Designing a minibinder against a TusA-related sulfurtransferase

The target is a TusA-related sulfurtransferase from Halobacteroidaceae, possibly one domain of it: MGYISLDFRPEITKAELAKLRKVASDMEAGQHLSITLERQDAHQADEILNILRENNYNCQTKGGHADDDFFIKAKKEDN

The starting binder has 76 residues: SRFRAYLQEDRAALRRGEFKLLIAETPDGNLVSIKRLEDGRYRVTIIDNEGRERTAILSRERAVRFVEEVERLKAQ

The site joins a target strand, including Tyr3 to Asp7, with a helix carrying Glu16, Lys19, Lys22, Val23 and Asp26. Every structure and outcome here is a prediction model's reading of the interface, not a laboratory measurement. Each step alters the running best, initially the starting binder.

Suppose someone swaps in Ser1→Arg/Arg2→Phe/Ser33→Asn, where the binder's Ser1 rests on target Glu11, Arg2 grazes the region around target Asp7, and Ser33 hydrogen-bonds to target Asp26. Would that be an upgrade for binding? No, a predicted downgrade. Asn33 keeps the hydrogen bond, but Arg1 and Phe2 only brush the target, so a looser binder tip may be responsible.

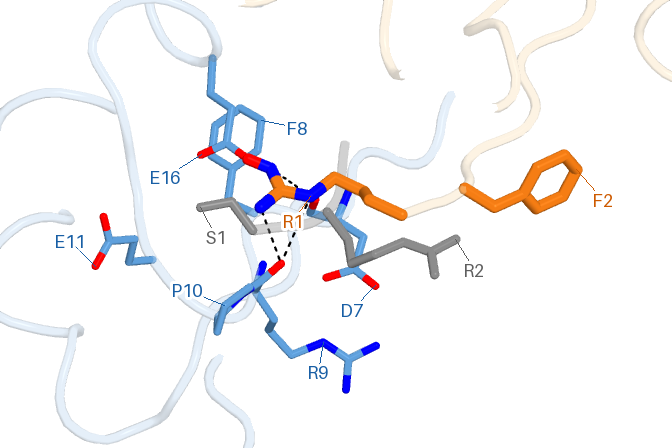
Arg2→Phe/Ser1→Arg near target Asp7 to Glu11, with the old binder laid onto the new pose, old side chains gray, new ones orange and target residues blue. Here and below, any dashes link polar atoms that lie close in one sampled model; some don't hold up in repeat predictions, and the text doesn't count them.

Is binding worse or better with Arg4→Tyr/Asn30→Met/Asp48→Tyr, given that the binder's Arg4 lies against target Asp7 while the other two make little or no contact? Far worse, in the prediction. Tyr4 hardly reaches the target, Met30 and Tyr48 find no steady partner, and binder Asn49 loses its hydrogen bond to target Lys19, which pairs with binder Glu25 instead. Removing a positive charge beside an aspartate may contribute.

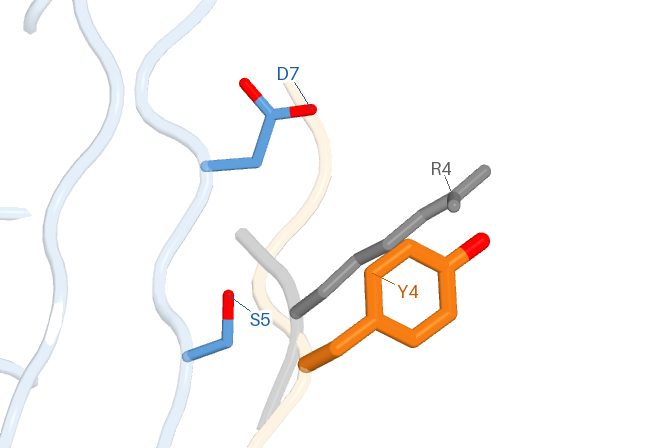
Arg4→Tyr beside target Ser5 and Asp7.

The binder's Leu31 sits on target Lys19, Lys22 and Val23, its Ser1 meets Glu11, and its Asp48 skims the helix. Does Ser1→Glu/Leu31→Tyr/Asp48→Asn leave binding unchanged? No, predicted binding drops sharply. The binder cannot be placed reliably. Tyrosine may be too bulky against the helix, though no contacts are available to confirm it.

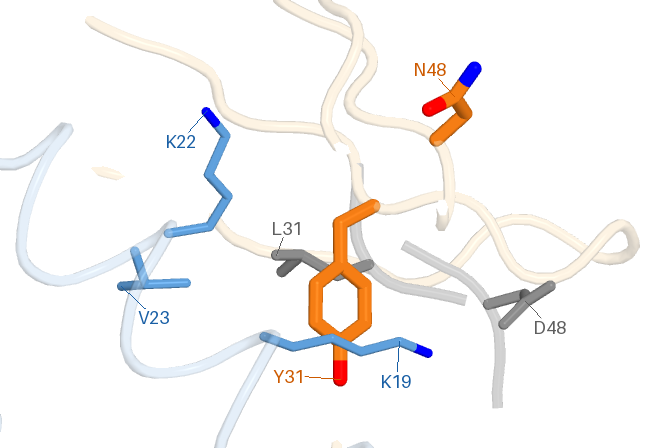
Leu31→Tyr/Asp48→Asn with target Lys19, Lys22 and Val23.

The binder's Phe3 nestles among target Leu6, Phe8, Glu16 and Lys19 and bonds to Asp7 through the backbone. Its Gln8 touches target Tyr3 and Ile4, and its Arg43 forms a salt bridge with Asp26. True or false: Phe3→Tyr/Gln8→Met/Arg43→Lys strengthens binding? False; modelled binding is essentially unchanged, and the substitutions are dropped. The new tyrosine still meets target Leu6 and Lys19, but Met8 disengages and the salt bridge goes. The contacts do not explain why this costs so little.

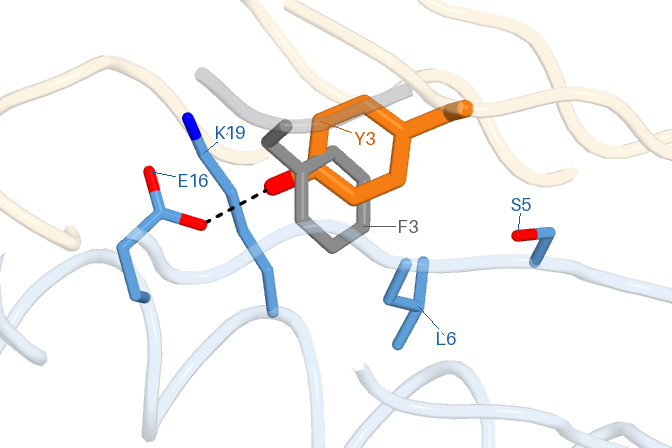
Phe3→Tyr near target Leu6, Glu16 and Lys19, with the old binder laid onto the new pose.

The binder's Leu21 lies on target Asp26 and Met27, its Ser33 bonds to Asp26, and its Asp48 is peripheral. Does Leu21→Phe/Ser33→Val/Asp48→Glu hurt binding? Yes, badly, according to the model. Phe21 additionally reaches target Ile4, but Val33 has no hydroxyl for the hydrogen bond, and binder Leu31 leaves target Lys22 and Val23. The larger ring may be displacing the sheet from the helix.

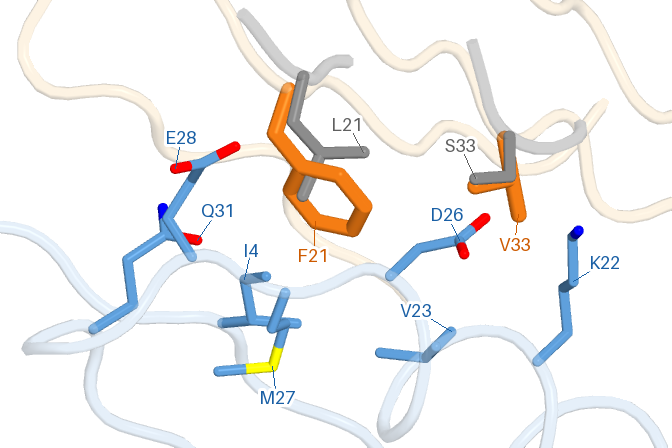
Leu21→Phe/Ser33→Val with target Ile4, Lys22, Asp26 and Met27.

Suppose the binder takes Arg2→Trp/Phe3→Met/Ile47→Val, replacing a loosely held arginine, the ring beside target Leu6 and Phe8, and an isoleucine on target Ala18, Lys19 and Lys22. Is that an upgrade? Yes, a predicted upgrade, and it becomes the running best. Trp2 inherits Phe3's contacts, including the backbone bond to target Asp7, while Met3 touches target Leu6 and Val47 keeps the helix contacts. Binder Arg4 gains a backbone bond to target Ser5, suggesting that the strand pairs better when shifted by one residue.

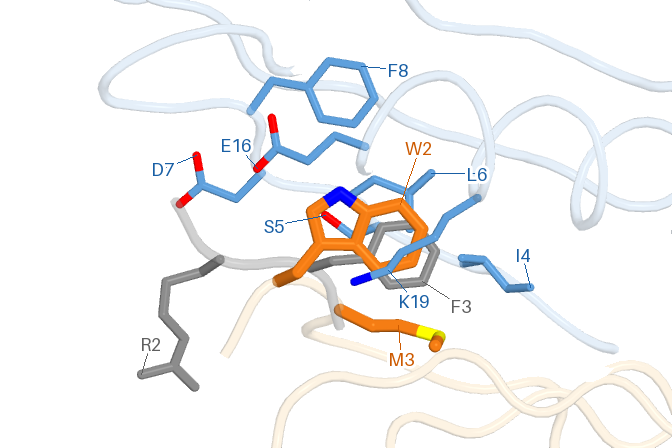
Arg2→Trp/Phe3→Met near target Leu6, Asp7, Phe8, Glu16 and Lys19, with the old binder laid onto the new pose.

The binder's Leu7 contacts target Gly2, Ile4 and Gln31, its Ile23 spans Ile4 and Val23, and its Asn49 bonds to Lys19. Is binding worse or better with Leu7→Met/Ile23→Val/Asn49→Arg? Much worse, as computed. Met7 and Val23 on the binder retain only target Ile4, Arg49 lacks the hydrogen bond, and Trp2 loses target Leu6, Asp7 and Phe8. Small losses may together unseat the tryptophan.

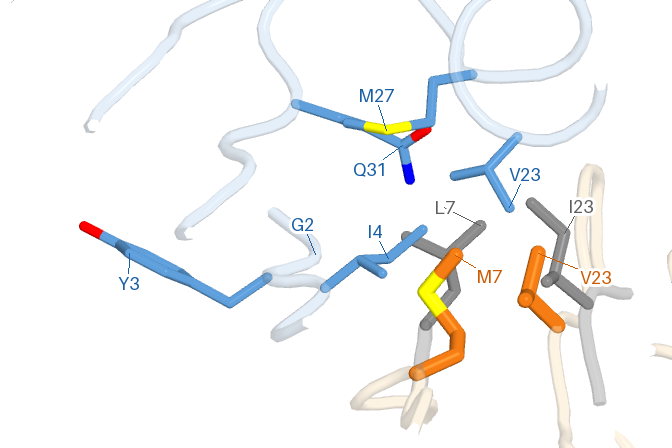
Leu7→Met/Ile23→Val with target Gly2, Ile4, Val23 and Gln31.

Does Ala5→Trp/Ile23→Trp/Ser33→Tyr leave binding unchanged, when the alanine grazes the target strand, the isoleucine covers target Ile4 and Val23, and the serine meets target Lys22 and Asp26? No, expected binding falls steeply. No dependable arrangement emerges, plausibly because three large rings overfill a close-fitting face.

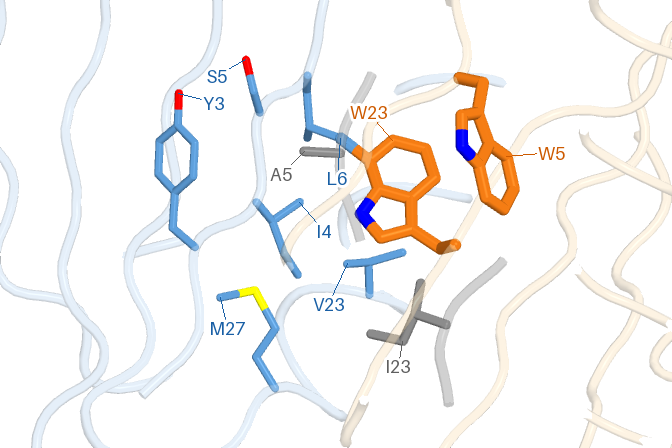
Ile23→Trp/Ala5→Trp with target Ile4, Leu6, Val23 and Met27.

The binder's Met3 touches target Leu6, its Lys35 bonds to the Asp26 backbone and pairs with Glu28, and its Asn49 bonds to Lys19. True or false: Met3→Leu/Lys35→His/Asn49→Leu strengthens binding? False; predicted binding is far weaker. The binder's position becomes uncertain. Leucine cannot supply asparagine's side-chain hydrogen bond, which is one possible cause.

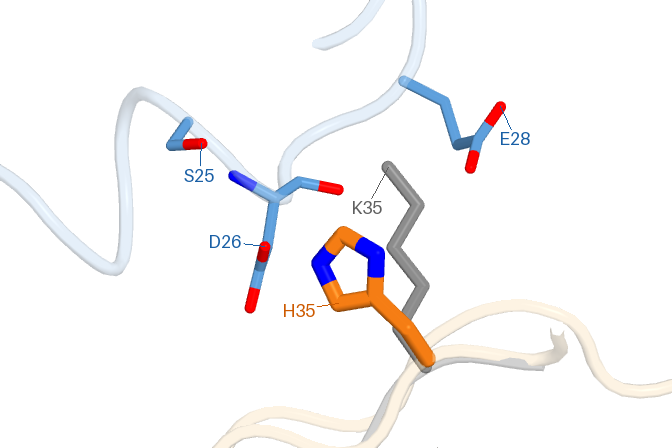
Lys35→His near target Ser25, Asp26 and Glu28, with the variant laid onto the earlier design's pose.

Does Leu7→Val/Asp28→Ala/Thr55→Ser hurt binding, given that only the leucine steadily touches the target, at Gly2, Ile4 and Gln31? No, it is predicted to help, and all three substitutions carry forward. Val7 makes a backbone hydrogen bond with target Tyr3, and binder Trp2 now also reaches target Leu20. Valine favors strands and may extend the pairing, although the other two substitutions could contribute.

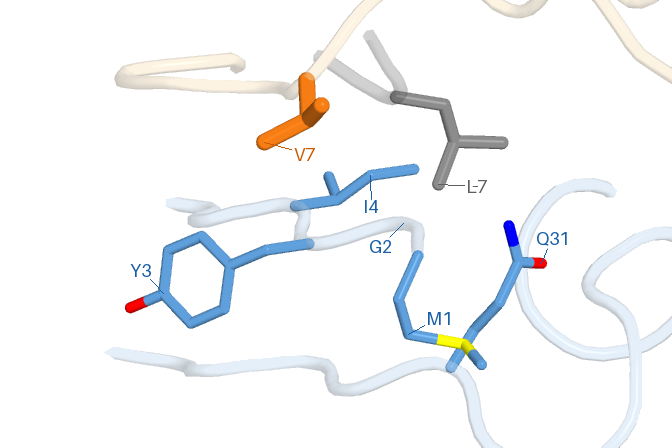
Leu7→Val with target Gly2, Tyr3, Ile4 and Gln31.

Suppose Trp2→Tyr/Arg4→Glu/Tyr6→Leu replaces the tryptophan between target strand and helix, an arginine salt-bridged to target Asp7, and a tyrosine on target Ile4. Would that be an upgrade? No, the model sees a downgrade. Tyr2 and Glu4 keep only backbone bonds, the new leucine makes faint contact, and binder Ala5 loses its backbone bond to target Ser5. A smaller ring and a negative charge near the aspartate are both plausible causes.

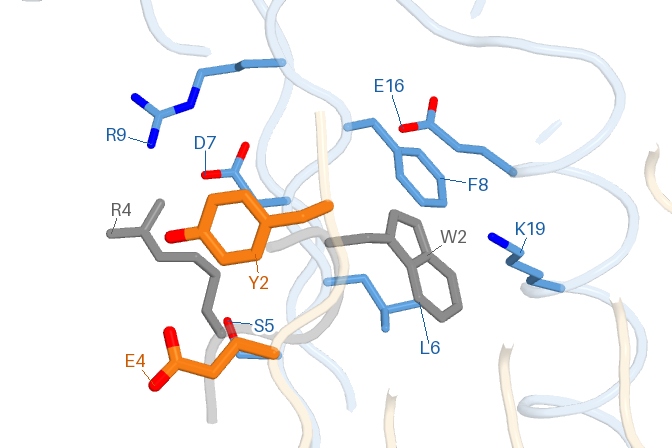
Trp2→Tyr/Arg4→Glu with target Ser5 to Arg9, Glu16 and Lys19.

The binder's Ala5, Gly29 and Lys35 hydrogen-bond to target Ser5, Lys19 and Asp26, respectively. Is binding worse or better with Ala5→Ile/Gly29→Ala/Lys35→Phe? Far worse, by prediction, and the model settles on no trustworthy complex. Position 5 may lack room, as the earlier tryptophan there suggests, or position 29 may need glycine's flexibility.

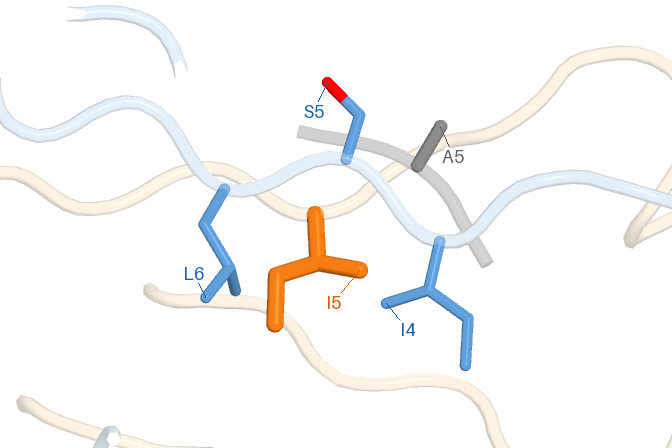
Ala5→Ile beside target Ile4, Ser5 and Leu6.

The binder's Arg4 holds target Ser5 and Asp7, its Val7 pairs with Tyr3, and its Val47 lies on Ala18, Lys19 and Lys22. Does Arg4→Tyr/Val7→Met/Val47→Glu leave binding unchanged? No, computed binding goes down greatly. With no reliable placement, the reasons are tentative: tyrosine cannot form the salt bridge, and glutamate may suit the lysines' hydrocarbon stems poorly.

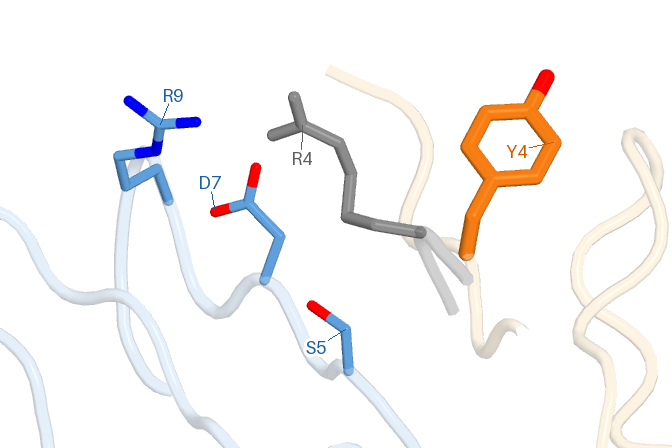
Arg4→Tyr beside target Ser5, Asp7 and Arg9.

Trp2→Arg/Val7→Leu/Val47→Ile restores the starting residues where the binder meets target Phe8, Tyr3 and Ala18, respectively. True or false: this strengthens binding? False; modelled binding weakens. Arg2 forms a salt bridge with target Asp7 but lacks tryptophan's packing, Leu7 touches target Ile4, and Ile47 keeps the helix contacts. Binder Met3 moves onto target Phe8 and Lys19 while the backbone bonds to Ser5 vanish, suggesting that the strand slips back.

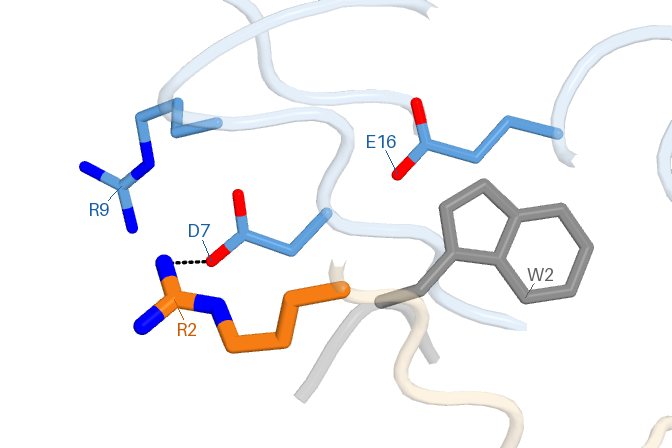
Trp2→Arg near target Asp7, Arg9 and Glu16, with the old binder laid onto the new pose.

The binder's Tyr6 rests on target Ile4, its Leu22 has no steady target partner, and its Lys35 bonds to the Asp26 backbone. Does Tyr6→Leu/Leu22→Tyr/Lys35→Ile hurt binding? No, predicted binding improves, giving a new running best. The leucine keeps target Ile4, Ile35 lies against target Asp26 without the hydrogen bond, and binder Val7 gains packing against target Tyr3. Tyr22 stays off the interface. It and Ile35 might steady the binder's sheet, but the contacts alone do not explain the gain.

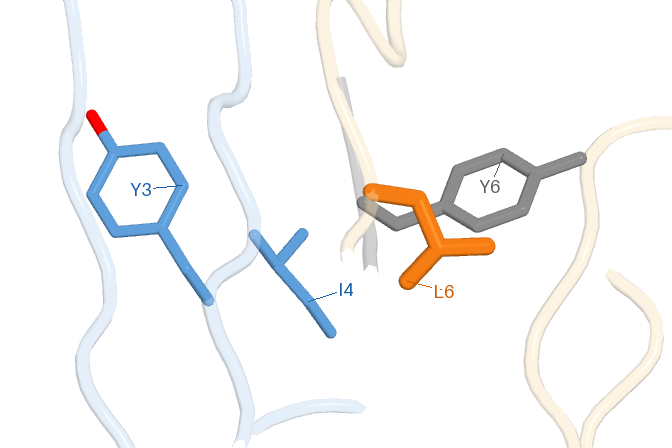
Tyr6→Leu beside target Tyr3 and Ile4.

Suppose Arg4→His/Leu6→Val/Thr45→Glu replaces the side chains lying on target Asp7, Ile4 and Lys22, respectively. Is that an upgrade? No, a predicted downgrade. Val6 pairs with target Tyr3, and binder Glu45 and Glu53 form salt bridges with target Lys22. However, His4 keeps only its backbone bond and Glu45 sits near the negative target Asp26, costs that probably outweigh the gains.

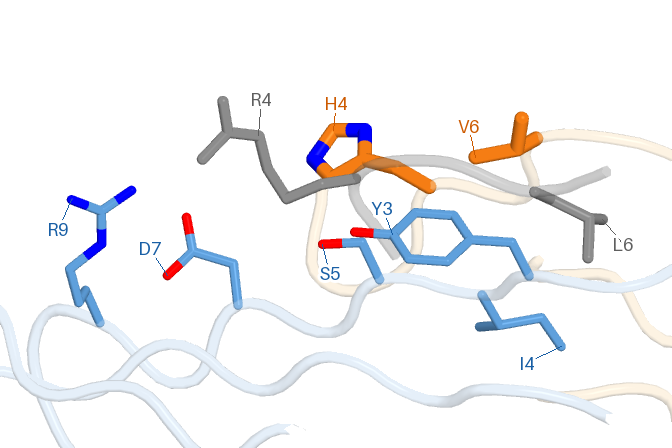
Arg4→His/Leu6→Val with target Tyr3, Ile4, Ser5 and Asp7.

The overall best, predicted to bind far better than the start, carries Arg2→Trp/Phe3→Met/Tyr6→Leu/Leu7→Val/Leu22→Tyr/Asp28→Ala/Lys35→Ile/Ile47→Val/Thr55→Ser. Its sequence is: SWMRALVQEDRAALRRGEFKLYIAETPAGNLVSIIRLEDGRYRVTIVDNEGRERSAILSRERAVRFVEEVERLKAQ

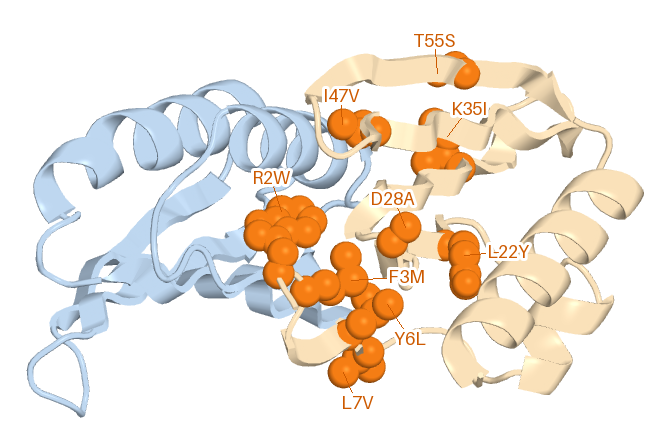
The whole final complex, with the target pale blue, the binder pale orange and side chains that differ from the start as orange spheres.

What does this target want from a binder? The predictions favor a strand whose backbone pairs with target Tyr3, Ser5 and Asp7. On the binder, that means tryptophan at position 2 to pack between target strand and helix, arginine at 4 to meet the aspartate, a small residue at 5 and valine at 7. Against the helix and its surroundings, they favor moderate aliphatic side chains at binder positions 21, 23, 31, 35 and 47, with Ser33 bonding to target Asp26, and Gly29 and Asn49 to target Lys19.

They disfavor aromatic rings at binder positions 5, 21, 23, 31 and 33, glutamate at 45 or 47, and replacing Trp2 or Arg4. Because the substitutions come in groups, each single-position preference remains an inference.